Engineer: How does a binder cover nonpolar surface without stranding the charges beside it? This site on 2-amino-4-hydroxy-6-hydroxymethyldihydropteridine diphosphokinase, from Chloroflexota, mixes alanines and leucines with acidic residues and arginines.

The target is: MHEVVVLLGSNIDRERHLPAAVELLAAAAEVVAVSTVYESAAIDRPEQPNFFNAAVRLLTLLSPVELKDGPLAAIERRLGRVRGTDKYAPRPIDLDIVLYDDAILDYTPADGRARHIPEPDLRRFAHCALPVAELRPHGTHPETGEPLPQLAARLVAQLDAAARPRPRPDIDPWPGDPSARA

The starting 70-residue minibinder is: GLEEIAREIEQPFARALFEGPDSDDALRRYERALRDYIAANADRMGPDALEVAREIRRRVRRFIELLNRD

In silico complex, binder last:
Amino acid sequence: MHEVVVLLGSNIDRERHLPAAVELLAAAAEVVAVSTVYESAAIDRPEQPNFFNAAVRLLTLLSPVELKDGPLAAIERRLGRVRGTDKYAPRPIDLDIVLYDDAILDYTPADGRARHIPEPDLRRFAHCALPVAELRPHGTHPETGEPLPQLAARLVAQLDAAARPRPRPDIDPWPGDPSARA
Amino acid sequence: GLEEIAREIEQPFARALFEGPDSDDALRRYERALRDYIAANADRMGPDALEVAREIRRRVRRFIELLNRD
């Protein structure tokens, strides 16, 4: 059984798409925890709507390729179907594997784009590091050994206050959580 | 053990989803196969293994339901 942290992102109808993606993910895998929703500006695209990001910690026996090409891709396709016929429009939801146990590996999903675990955005962007650190408060980055809360705090400190991801506790990312909501 | 059974169940599920845009038929075939597997092997499975298999089937059925909700 592998412990996986997946980052979700949406800037199209995001109050509906992000919880819908979590519900689908909970049906496809054993979801253990979901982070707070964070809101931030799109990177280098201020004219676009702000993103919601959240992380999901889940358990699976699937390999990174199987998880990415199976359940994650199916969820992205299903929620993208609602947006009509423009194949090049931004997708309503993105699901990315950030951590897979403590592994350091490369894999190539069916789309032919090489991917790396840990996801490189974990060291680059507060919108990735904040929700991931929330779910792994005692974890370290597999490549650098840096504690994840320290990594997240450092990335936030590098941003002007207005650019920092803002928690949205008013948005419930997992309304169907069978346990008490965190 | 439980990990072996879960692997035998989860890998075909992921494969059904991977087979592309017509995955609904593949998922329904997988769900029926899992139902039949549980029925045929319930007497030989320990109670923990049986519960894992039933839980996976519930999740697959829920996933199919959510994919078709509109």

Analyst: All structures and outcomes here come from models, and none has been checked by experiment. Each variant is compared with the parent, the best design so far.

Engineer: What does F63I do in binder helix 3?

Analyst: Computed binding goes down. An aromatic ring gives way to a smaller branched chain, but neither design docks reliably, so contacts cannot say why.

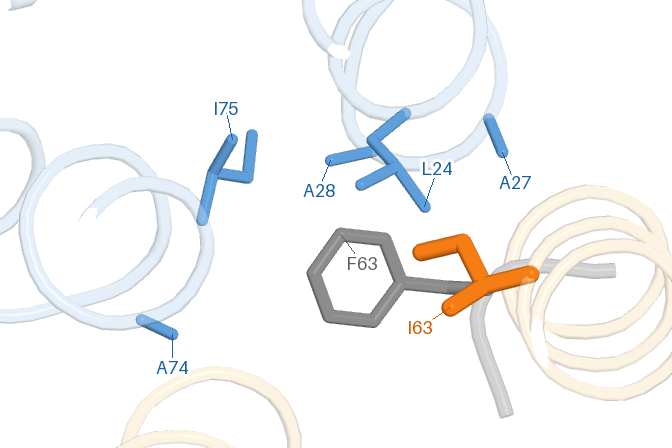
F63I near target L24, A27 and I75, with the old side chain gray, the new one orange and target residues blue. Here and below, any dashes link polar atoms that lie close in one sampled model; some don't hold up in repeat predictions, and the text doesn't count them.

Engineer: And E10Y/L67I, in helices 1 and 3?

Analyst: The pair is expected to hurt. It trades an acid for a ring and reshapes a nonpolar side chain, with the binder's placement still uncertain.

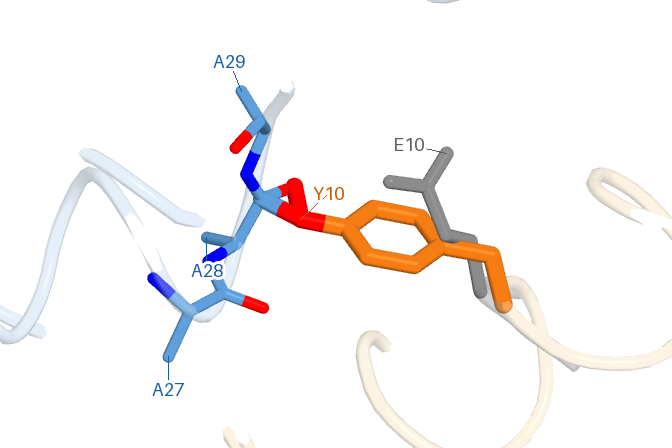
E10Y near target A27, A28 and A29, with the old binder laid onto the new pose.

Engineer: What about A14G/L17K in helix 1?

Analyst: That variant is predicted to bind worse. Glycine may loosen the helix, and lysine puts charge in place of hydrocarbon, but no dependable contacts support either explanation.

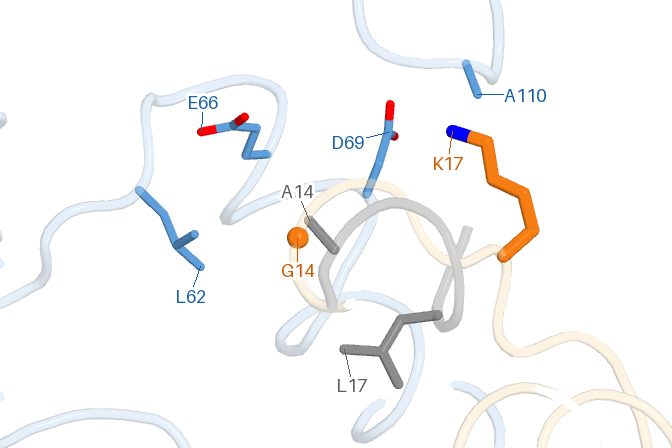
A14G/L17K near target L62, E66 and D69, with the old binder overlaid on the new pose.

Engineer: L67D/R69T, in helix 3 and the following loop?

Analyst: It is predicted to be deleterious. The binder's tail becomes more negative, but without a settled pose the cause stays open.

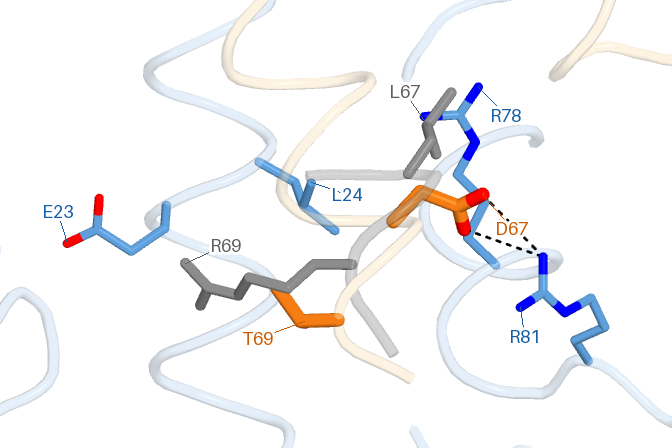
L67D/R69T beside target E23, L24, R78 and R81.

Engineer: How does V60L/R62E fare in helix 3?

Analyst: It is expected to be a weaker binder. Added bulk and a charge reversal arrive together, and the docking is too uncertain to explain the result.

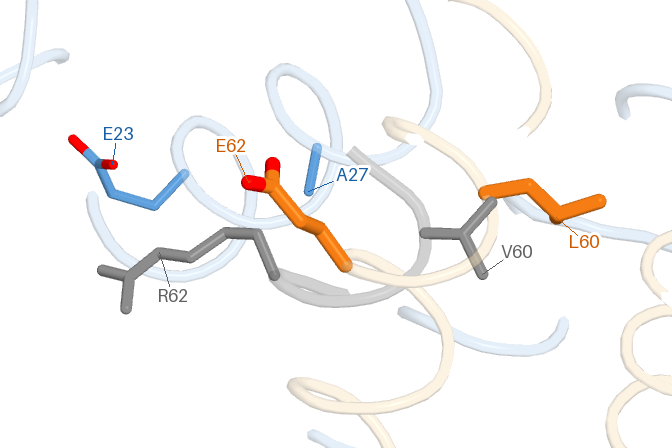
V60L/R62E with target E23 and A27.

Engineer: And R59V, in the same helix?

Analyst: Computed binding drops, so the starting design remains the parent. Valine suits helices less well than arginine, which may matter, though again there are no trustworthy contacts.

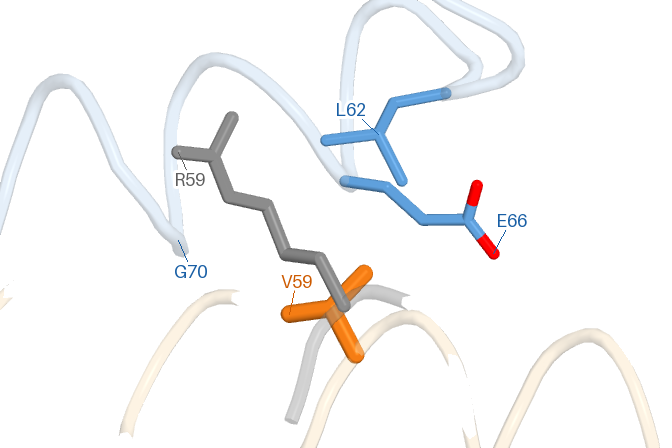
R59V near target L62, E66 and G70, with the old binder superimposed on the new pose.

Engineer: What happens with R28E in helix 2?

Analyst: It is predicted to be beneficial, and this variant becomes the parent. The binder now adopts a definite pose, yet its E28 makes no lasting contact with the target. The effect may be indirect, perhaps through the binder's charge balance.

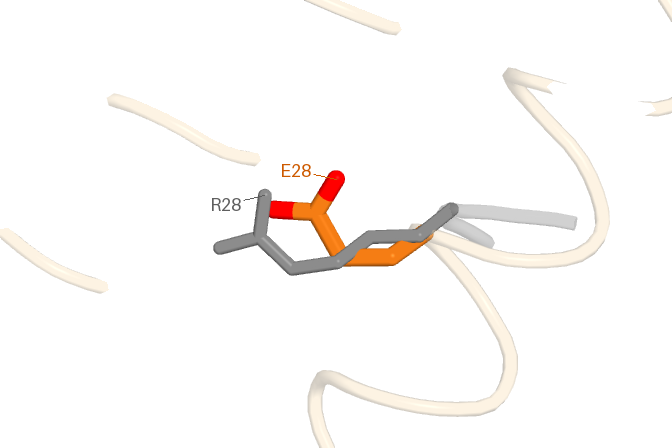
R28E, with no target residue close enough to draw.

Engineer: L2M/P21Y, in helix 1 and the loop after it?

Analyst: These are expected to hurt. In the parent, L2 grazes target L61 and P21 rests against target R77, whereas the variant has no clear placement. Proline's rigidity may support that loop, but the swaps are not separated.

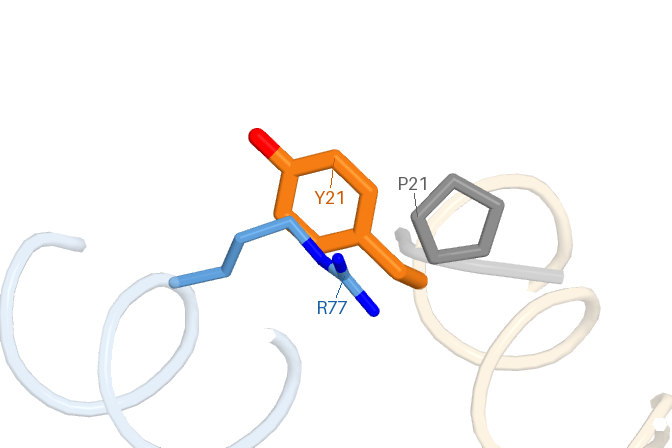
P21Y near target R77, with the variant laid onto the earlier design's pose.

Engineer: What of F18A/E55S, in helices 1 and 3?

Analyst: Computed binding goes up, and both swaps carry forward. Binder F18 lies against target D69 and A110, while A18 only brushes D69 and G70. Binder position 55 has no steady partner either way. A bulky ring may sit poorly beside aspartate, although E55S could also be responsible.

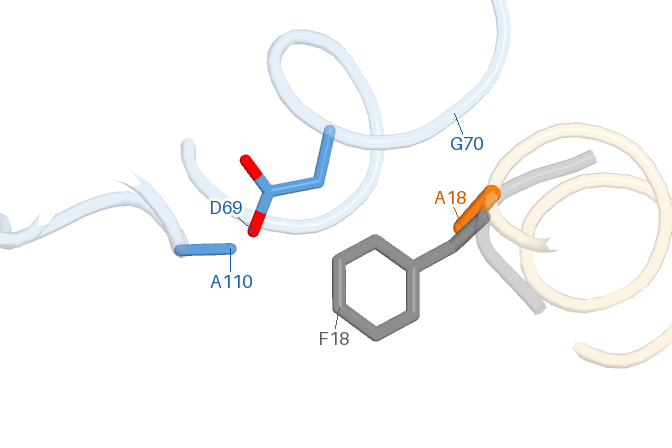
F18A beside target D69, G70 and A110.

Engineer: And R59K in helix 3?

Analyst: It is predicted to bind worse. Arginine lies along target A27, A29 and E30. Lysine keeps A27 and hydrogen-bonds to the A29 backbone but loses E30, while binder A18 settles against target D69. Since the charge is unchanged, arginine's reach or flat tip probably matters.

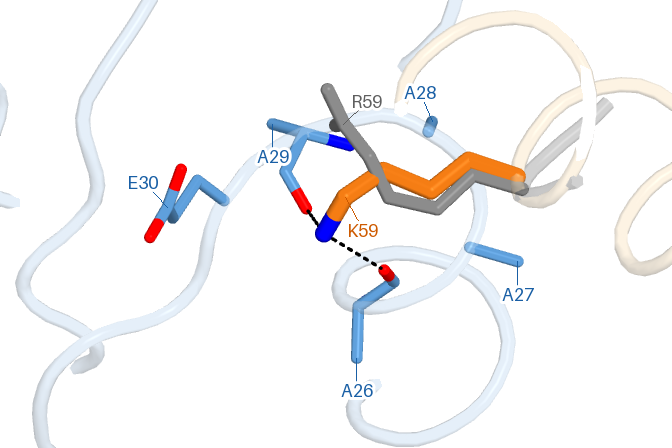
R59K alongside target A26 through E30.

Engineer: How about I5R in helix 1?

Analyst: The swap is predicted to be deleterious. Binder I5 touches target L61, whereas arginine finds no stable partner. Binder A6 also leaves L61, though E3 moves against it. Losing nonpolar cover on that leucine is a plausible cost.

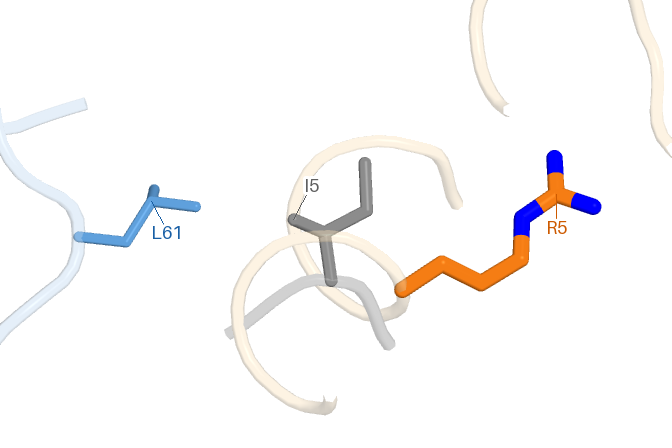
I5R near target L61.

Engineer: P21W/R59W, in the loop and helix 3?

Analyst: Computed binding falls sharply. The parent's P21 skims target R77 and its R59 meets target A27, A29 and E30, but with both tryptophans no reliable pose remains. Either large ring might be hard to accommodate.

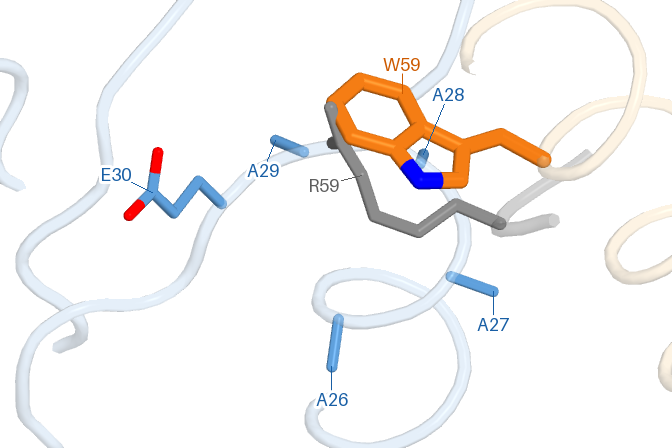
R59W alongside target A26 through E30.

Engineer: What does A14L do in helix 1?

Analyst: This variant is expected to be a far weaker binder. Binder A14 nestles against target L62, and with leucine the docking becomes uncertain. That suggests room for a methyl group and little more.

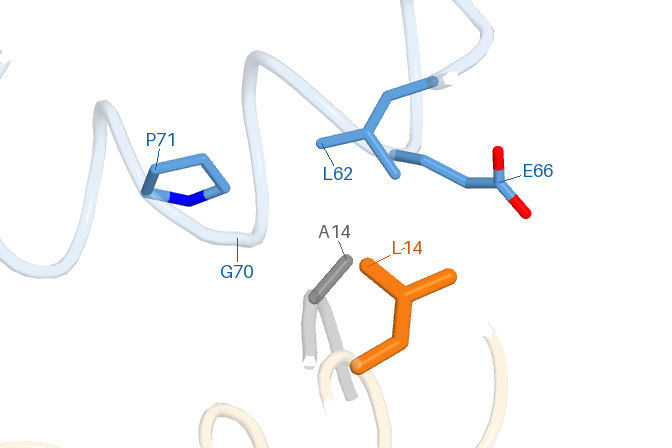
A14L among target L62, E66, G70 and P71.

Engineer: And E10M, in the same helix?

Analyst: It is expected to help, and it is kept. Glutamate hydrogen-bonds to target T60 and the L61 backbone and leans on L61, while methionine lightly touches target A28 and L62. Elsewhere, binder E3, A18 and F63 gain packing against target L61, D69 and A74 respectively, as binder A6 loses L61. Those hydrogen bonds may not repay the cost of stripping water from a carboxylate.

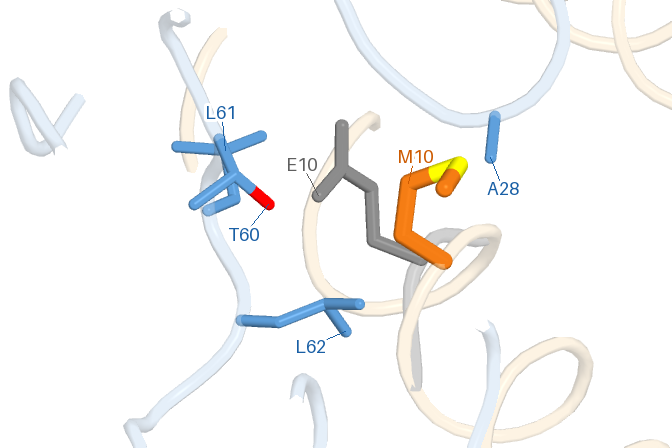
E10M near target A28, T60, L61 and L62.

Engineer: What about M10L/R35E, in helices 1 and 2?

Analyst: The pair is predicted to bind better and joins the parent. Leucine sits against target L61, replacing methionine's glancing contacts, and binder R7 gains a salt bridge to target E66. Binder position 35 has no persistent contact before or after. Leucine may fit more snugly, but the charge reversal could contribute.

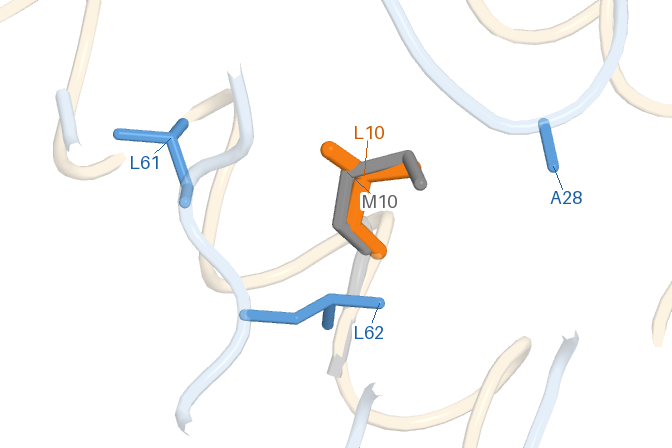
M10L near target A28, L61 and L62.

Engineer: Which design comes out best overall?

Analyst: The one carrying E10L/F18A/R28E/R35E/E55S. It has a confidently modelled interface and is predicted to bind far better than the start.

Its sequence is: GLEEIAREILQPFARALAEGPDSDDALERYERALEDYIAANADRMGPDALEVARSIRRRVRRFIELLNRD

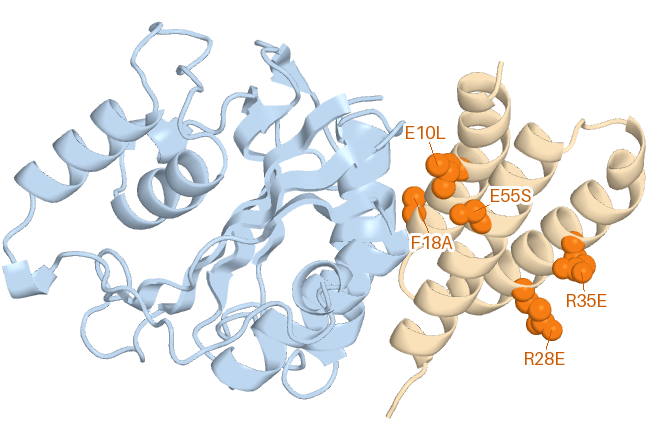
The whole final complex, with the target pale blue, the binder pale orange and side chains that differ from the start as orange spheres.

Engineer: So what does this target want from a binder?

Analyst: The predictions favor a nonpolar center on binder helices 1 and 3. In helix 1, that means leucine at 10 against target L61, alanine at 14 against L62, leucine at 17 over G70, P71 and A74, and perhaps a small residue at 18 beside D69. In helix 3, aromatic F63 spans a target patch including L24, A27 and I75, with binder L66 and L67 also covering L24.

They favor polar groups around that center. Binder R7 and Q11 engage target E66, binder R62 and R69 form salt bridges with target E23, and binder R59 reaches target E30 and the A29 backbone. Away from the interface, glutamate is preferred to arginine at binder position 28.

They argue against extra bulk at binder position 14, arginine at 5, glutamate at 10, isoleucine at 63 and replacing R59, even with lysine. Aromatic rings in place of P21 also look unfavorable, though that evidence comes only from paired swaps.